Scientist: The target is nucleoside diphosphate kinase: MATERTYIMVKPDGVERRLTGEIIRRFENRGLTLVGLKMLIPTRETAEKHYAVHNTKPFFGELVDFVTSGPVVAMVWEGPDAVKLTRQMIGATKPADALPGTIRGDFTCDMLLNLIHGSDAPETAAEEIALWFGENGLAR

The starting binder is a nanobody: QVQLVESGGGLVRTGGSLRLSCAASGSGIFIFVLKWYRQAPGLQREWIATIIRRRPNRYASSVEGRFTGSRENEETVYLYLNNLEPEDTAVYYCEVFSPREEESYWGQGTQVTVSS

Folding the sequences together gives this model.
Amino acid sequence: MATERTYIMVKPDGVERRLTGEIIRRFENRGLTLVGLKMLIPTRETAEKHYAVHNTKPFFGELVDFVTSGPVVAMVWEGPDAVKLTRQMIGATKPADALPGTIRGDFTCDMLLNLIHGSDAPETAAEEIALWFGENGLAR
Amino acid sequence: QVQLVESGGGLVRTGGSLRLSCAASGSGIFIFVLKWYRQAPGLQREWIATIIRRRPNRYASSVEGRFTGSRENEETVYLYLNNLEPEDTAVYYCEVFSPREEESYWGQGTQVTVSS
Repeated sequence: MATERTYIMVKPDGVERRLTGEIIRRFENRGLTLVGLKMLIPTRETAEKHYAVHNTKPFFGELVDFVTSGPVVAMVWEGPDAVKLTRQMIGATKPADALPGTIRGDFTCDMLLNLIHGSDAPETAAEEIALWFGENGLAR
Repeated sequence: QVQLVESGGGLVRTGGSLRLSCAASGSGIFIFVLKWYRQAPGLQREWIATIIRRRPNRYASSVEGRFTGSRENEETVYLYLNNLEPEDTAVYYCEVFSPREEESYWGQGTQVTVSS
């Protein structure tokens, strides 16, 4: 069976833009299965672990400050190639590269807004799911 | 591009007050975290306040209790400077980080001068 799980998070800017429902709708319409969902204000400890690969970079503290600045919606989605599919649906990070039809391409041209996180690889997804949801946080 | 403009600086007597503002230009700009810094002549830039949307603001110990940040709207943040002392004389800067670009944007600064 080739199904996999990915971690998705609506960031504080996406929540402020009230895009959580639209993001959920897009993933469900694509045929992905929602297996975990919660809204929280991240602790600094969790955010620091999430961004740990950047911990020596000058912007590390700024990333942590940003993601802890307000509520996020953490989610786990399941389906064939879910990591790749959801990243395609999210769209490129650079404004000029984010295609129409993607979440980033449809909802922002602003250089400050990023809206959403999706795991970049299956190994990363497993780590992020464990970090944000733990052993018993999923519904399936 | 995001451009930040500080304003509200000026000359004030010891014990006086000023309101600084930091305004971002650009359509659809949302400021979630904004930091205030200051730089006195001959010194390094010093962090003094962090204004965080939906969380308590944070202040350096040197200004806590005297300086208060507030948010006017999504694009404009204020810093109220109360009970000013000559040691507060500096150029004041605001900074906004773009998580998308992984870069910080800085304003040009506004001069605050506190006279005896």

With each chain numbered sequentially, what does the site look like?

Colleague: The target offers hydrophobic side chains, including Phe59, Leu63, Phe66 and a loop bearing Met111, Leu112 and Leu113, alongside acidic Glu16, Glu62 and Asp65. All three binder CDRs make contact. The structures and binding outcomes here are computed, not measured.

Scientist: Suppose the binder carries F97I. Would it bind more poorly?

Colleague: Yes, by prediction. In CDR3, Phe97 lies against the target's Phe59, Glu62 and Leu63, while isoleucine reaches only Glu62. The binder's Ser98 and Arg100 also lose hydrogen bonds to the target backbone.

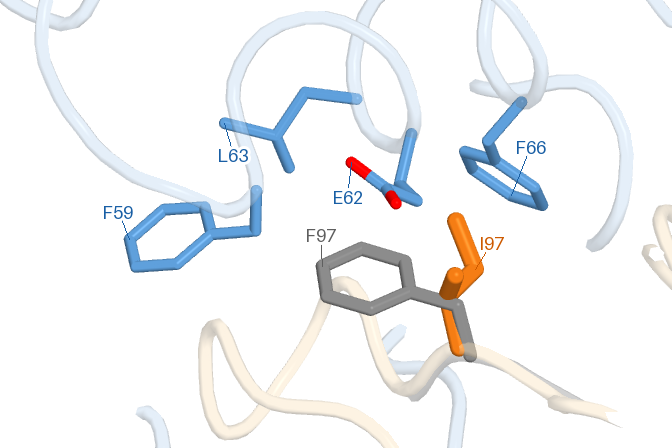
F97I near the target's Phe59, Glu62, Leu63 and Phe66, with the old side chain gray, the new one orange and target residues blue. Here and below, any dashes link polar atoms that lie close in one sampled model; the description keeps to bonds found in a majority of the models.

Scientist: Does V33Y+S104R+Y105R leave binding unchanged?

Colleague: No, predicted binding goes down. In CDR1, Tyr33 touches the target's Asp65 as valine does. In CDR3, Arg104 gains a salt bridge to its Glu62, but Arg105 gives up tyrosine's packing on its Leu112. That loss may outweigh the gain, though no change is isolated.

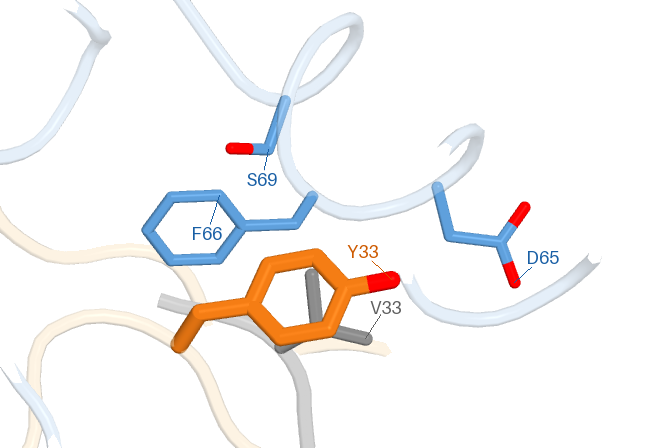
V33Y near the target's Asp65, Phe66 and Ser69.

Scientist: How would you classify R53K+R54I+F97I: enhancing, neutral or detrimental?

Colleague: Detrimental in the prediction, with no reliable placement of the binder. Both original CDR2 arginines pair with the target's Glu16, which isoleucine cannot do. F97I already hurts alone, however, so their share is unclear.

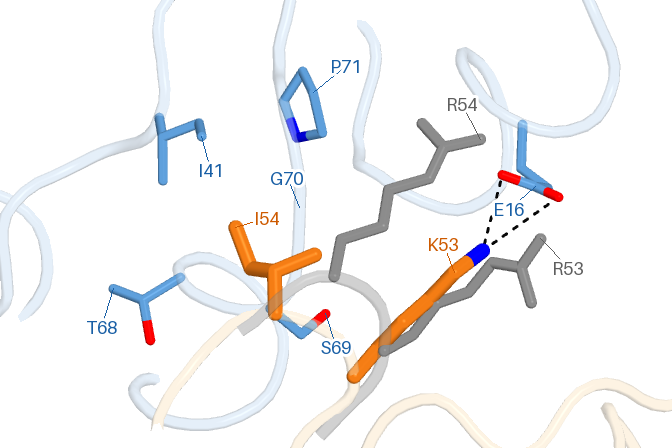
R53K+R54I near the target's Glu16, Ile41 and Ser69.

Scientist: Suppose K35Q is present. Is this a poorer binder?

Colleague: No, it is predicted to be about as good. The binder's Lys35 forms salt bridges with the target's Glu62 and Asp65, while glutamine hydrogen-bonds to Glu62. A neutral polar group seems sufficient, but the starting design stays the running best.

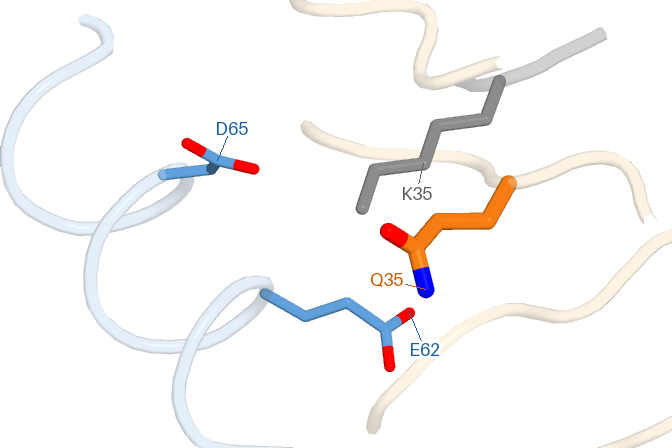
K35Q near the target's Glu62 and Asp65.

Scientist: Does F30R leave binding where it is?

Colleague: No, computed binding goes up, making this the running best. In CDR1, Phe30 rests on the target's Glu16 and Leu113. Arginine instead forms a salt bridge with Glu16 and lies along the target's Arg17. A positive charge plausibly suits that carboxylate better than a ring does.

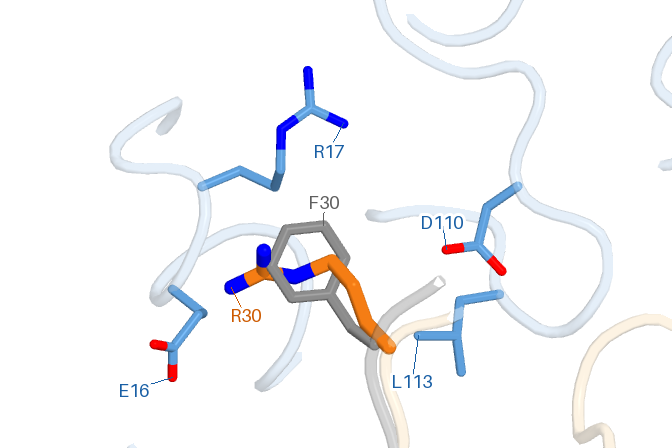
F30R near the target's Glu16, Arg17, Asp110 and Leu113.

Scientist: Is I29V enhancing, neutral or detrimental?

Colleague: Neutral, as modelled, and not kept. Either side chain at this CDR1 position only grazes the target's Leu112, so trimming a methyl group probably costs little.

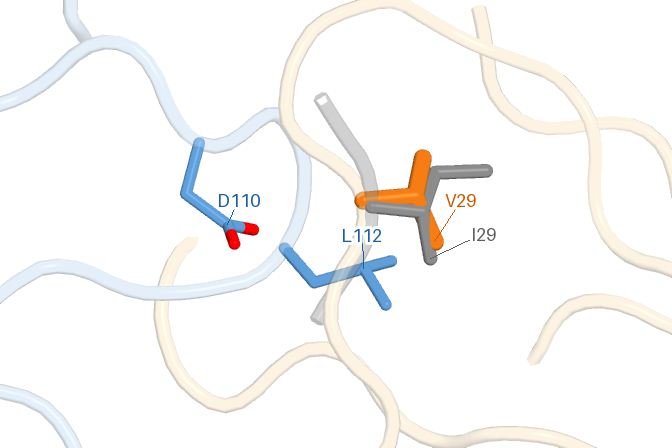
I29V near the target's Asp110 and Leu112.

Scientist: Would S104Y+Y105V make a poorer binder?

Colleague: Yes, a poorer one is predicted. Tyr104 adds packing and hydrogen bonds around the target's Phe59 and Glu62, but Val105 hardly reaches its Leu112, and the binder's Arg54 loses its salt bridge to Glu16. Both rounds replacing Tyr105 fare worse, which suggests its ring matters without proving it.

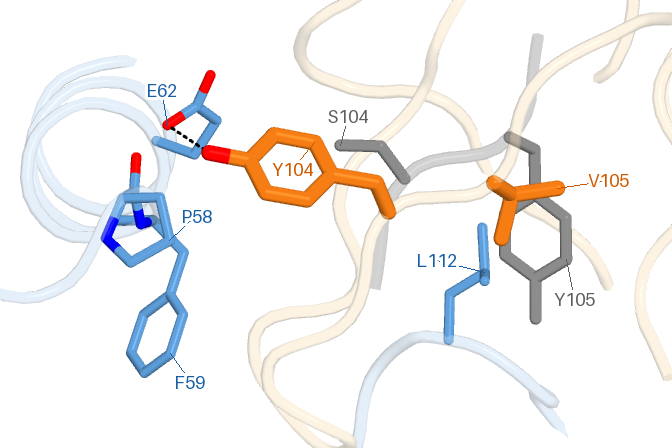
S104Y+Y105V near the target's Pro58, Phe59, Glu62 and Leu112.

Scientist: Is binding unchanged by G28T?

Colleague: Yes, essentially unchanged in the prediction. In CDR1, Gly28 just brushes the target's Asp110, and threonine finds no lasting contact. The running best stands.

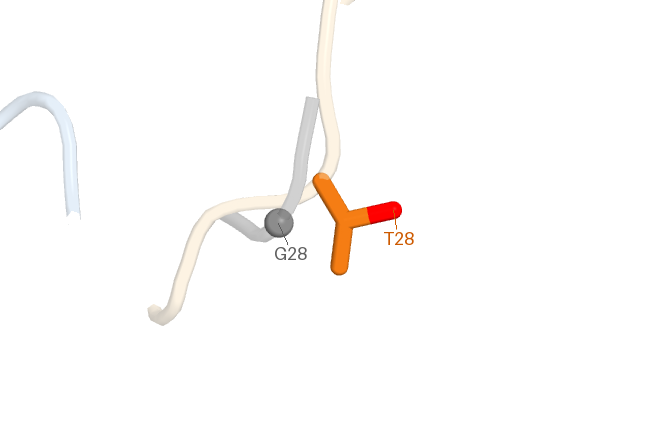
G28T, with no target residue close enough to draw.

Scientist: How do you classify F32G?

Colleague: Strongly detrimental by prediction, with no dependable bound arrangement. In CDR1, Phe32 sits among the target's Pro12, Asp13, Glu16, Phe66 and Leu113. Glycine presumably leaves that space empty and may loosen the loop.

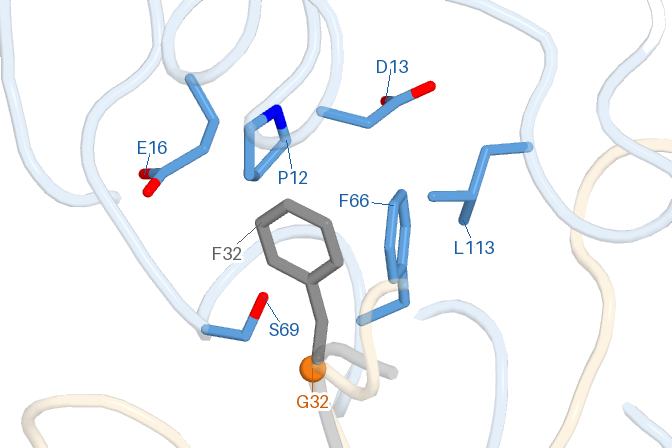
F32G near the target's Pro12, Asp13, Glu16, Phe66 and Leu113.

Scientist: Suppose it is F32W instead. Is the binder poorer?

Colleague: No, it is predicted to be better, and becomes the running best. Tryptophan keeps phenylalanine's packing and adds a hydrogen bond to the target's Ser69, while the binder's Val33 gains contact with Glu62 and Phe66. A large ring with an NH donor seems to suit this partly polar spot.

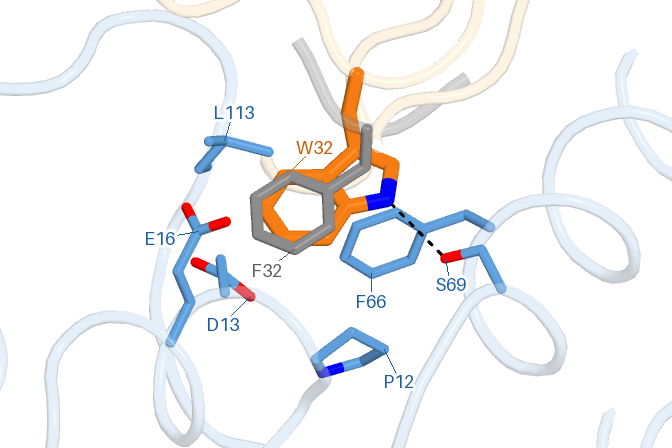
F32W near the target's Pro12, Glu16, Phe66, Ser69 and Leu113.

Scientist: Does F97H+S104E leave binding unchanged?

Colleague: No, modelled binding falls. His97 keeps most of phenylalanine's contacts but loses the target's Phe66. Glu104 puts a negative charge beside the target's Glu62, whose salt bridge with the binder's Lys35 disappears. Repulsion or the more polar ring could be responsible.

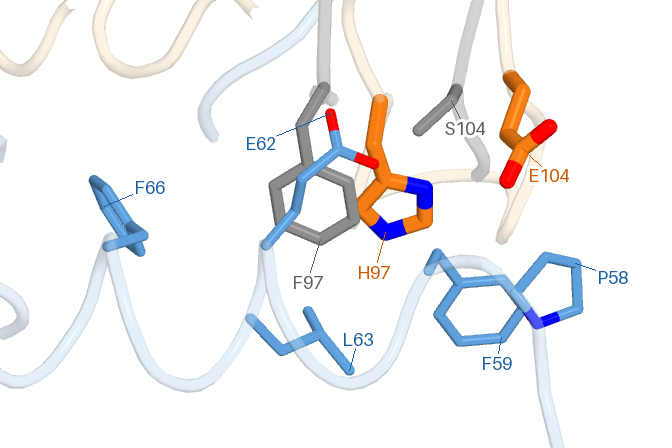
F97H+S104E near the target's Pro58, Phe59, Glu62, Leu63 and Phe66.

Scientist: Where does I29V+R55K fall: enhancing, neutral or detrimental?

Colleague: Enhancing, by prediction, so both join the running best. Position 29 packs against the target's Met111 and Leu112 before and after, and position 55 in CDR2 stays on its Ser69, so the contacts don't explain the gain. I29V alone is neutral on an earlier design, which points tentatively to the lysine.

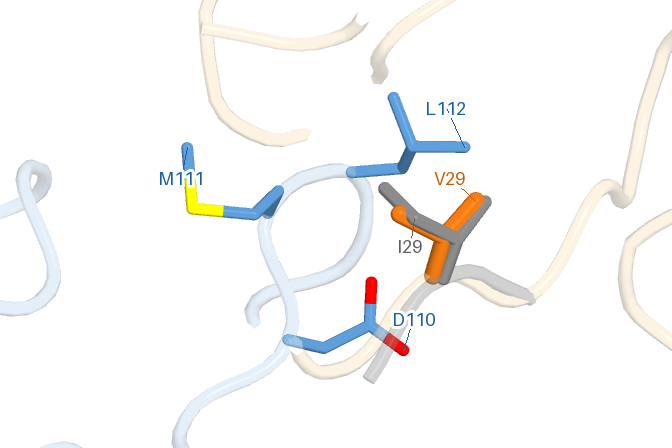
I29V near the target's Asp110, Met111 and Leu112.

Scientist: Suppose we add G28T+I52V+E102Y. Does it bind more poorly?

Colleague: No, the prediction improves, and all three enter the running best. Thr28 keeps glycine's backbone hydrogen bond to the target's Met111, and Val52 in CDR2 stays against its Asp65. In CDR3, Glu102 touches only the target's Phe59, whereas tyrosine also reaches His54 and Leu63. A ring on that largely nonpolar patch is the likeliest explanation, though it isn't tried alone.

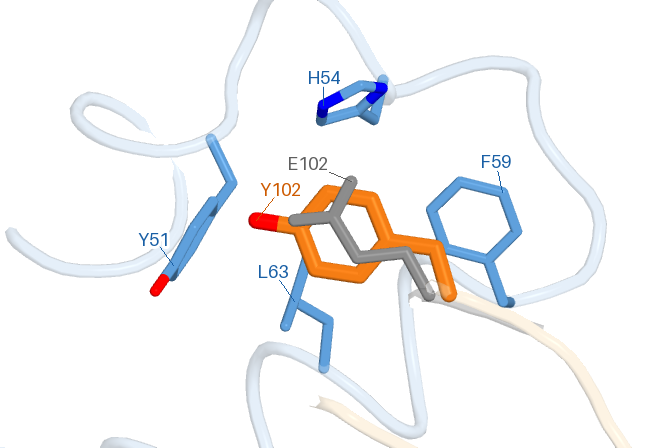
E102Y near the target's Tyr51, His54, Phe59 and Leu63.

Scientist: On this design, does F97I leave binding unchanged?

Colleague: No, predicted binding drops again. Isoleucine loses the target's Phe59 and Leu63, and the binder's Arg100 loses its hydrogen bond to the Asp110 backbone. The nearby Tyr102 apparently cannot make up for the missing ring.

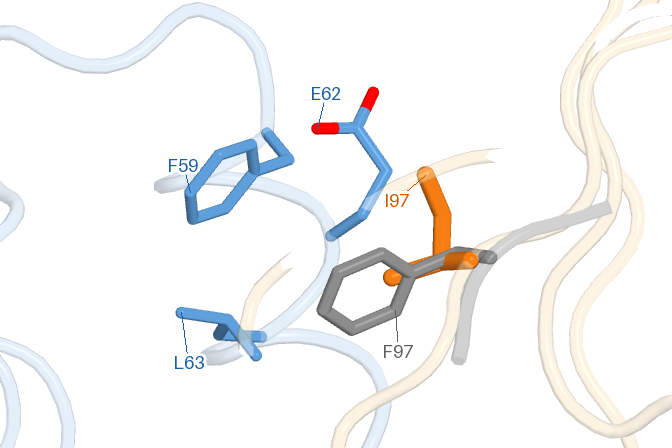
F97I near the target's Phe59, Glu62 and Leu63.

Scientist: How would you classify Y102W?

Colleague: Neutral in the model, so tyrosine stays. Tryptophan retains the target's His54, Phe59 and Leu63 and also reaches its Tyr51. Either ring seems to cover the patch adequately.

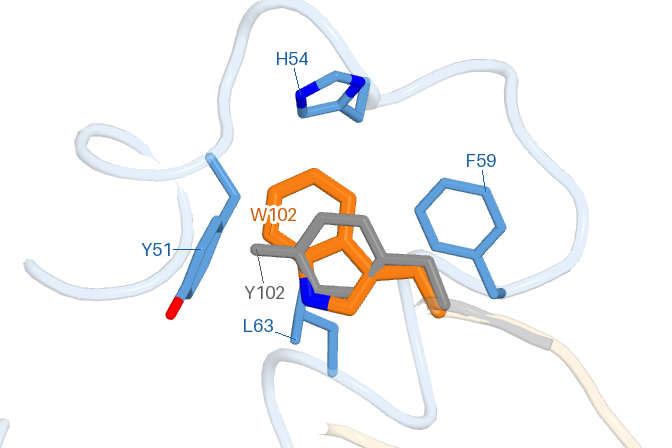
Y102W near the target's Tyr51, His54, Phe59 and Leu63.

Scientist: Would I31L+K55M give a poorer binder?

Colleague: Yes, a far poorer one by prediction. Position 31 in CDR1 only skims the target's Leu112 either way. Lys55, although near the target's Arg44, now has a salt bridge to its Asp65 and a hydrogen bond to Thr68. Methionine keeps only packing on Ser69. Losing the amine is the probable cause, though Leu31 could affect the loop's shape.

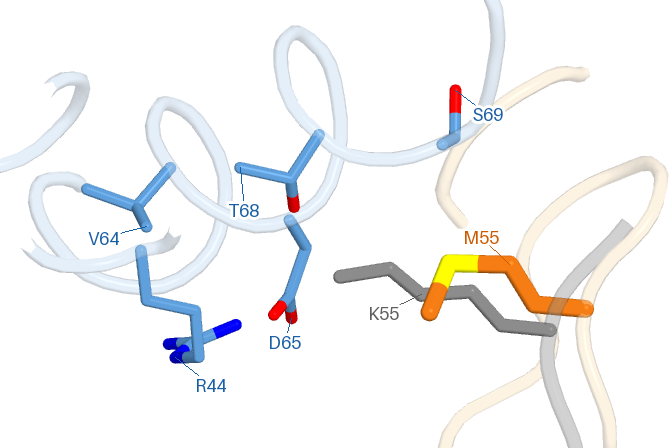
K55M near the target's Arg44, Asp65, Thr68 and Ser69.

Scientist: Does R58G+F97L+R100L leave binding the same?

Colleague: No, computed binding falls sharply. Gly58 drops CDR2's arginine salt bridge to the target's Asp65, and Leu97 misses its Phe59 and Leu63. In CDR3, Leu100 still touches the target's Leu112, Leu113 and Asn114, but lacks arginine's packing on Thr93 and Pro95 and the hydrogen bonds to the Asp110 and Leu112 backbone. Any of these losses could contribute.

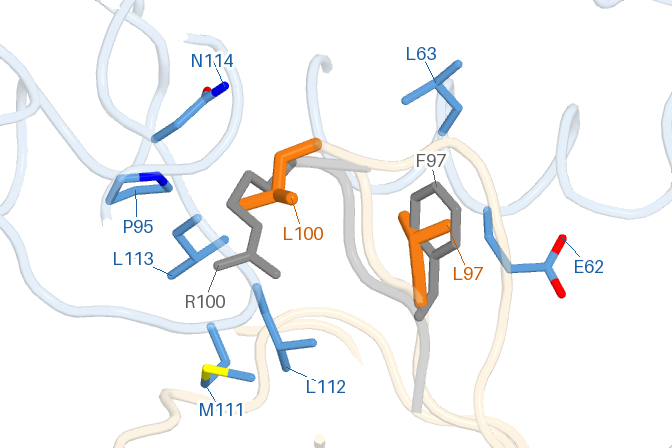
F97L+R100L near the target's Glu62, Leu63, Pro95, Leu112 and Asn114.

Scientist: Is V52Y enhancing, neutral or detrimental?

Colleague: Strongly detrimental, as predicted. Valine sits against the target's Asp65, while tyrosine makes only glancing contact there and at Ser69. The binder's Val33 also comes off the target's Glu62 and Phe66, suggesting that the bulky ring disturbs the neighbouring fit.

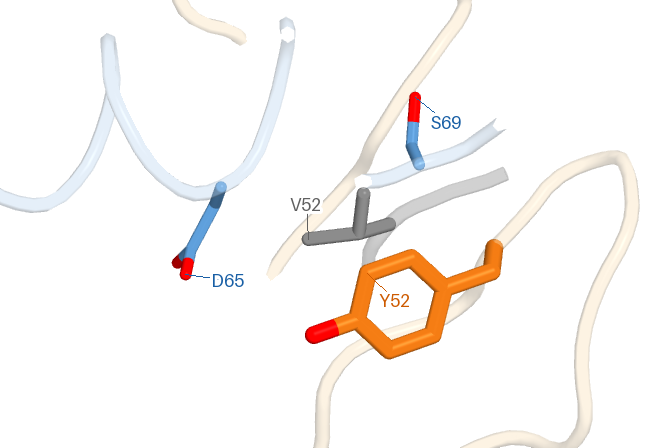
V52Y near the target's Asp65 and Ser69.

Scientist: Which design is best overall?

Colleague: The one carrying G28T+I29V+F30R+F32W+I52V+R55K+E102Y, which has a confidently modelled interface and is predicted to bind far better than the start: QVQLVESGGGLVRTGGSLRLSCAASGSTVRIWVLKWYRQAPGLQREWIATIVRRKPNRYASSVEGRFTGSRENEETVYLYLNNLEPEDTAVYYCEVFSPREYESYWGQGTQVTVSS

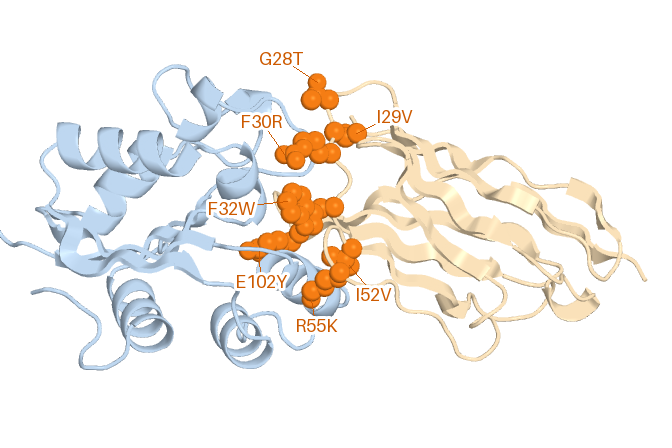
The final complex, with the target pale blue, the binder pale orange and side chains that differ from the start as orange spheres.

Scientist: So what does this target want from a binder?

Colleague: The predictions favor aromatic rings on its hydrophobic patches: tryptophan at binder position 32, against the target's Pro12, Phe66 and Leu113, then phenylalanine at 97 and tyrosine or tryptophan at 102, against its Phe59 and Leu63. They also favor positive charge facing its acids, with Arg30 at Glu16 and probably Lys55 at Asp65. The binder's Arg53, Arg54, Arg58, Arg100 and Tyr105 look worth keeping, although each is changed only in combination.

Position 52 seems to need a compact side chain such as valine or isoleucine, while 28, 29 and 35 tolerate the modest changes tried. The predictions argue against removing the rings at 32 or 97, putting a bulky ring at 52 and, less certainly, removing the charge at 55 or placing an acid at 104 beside the target's Glu62.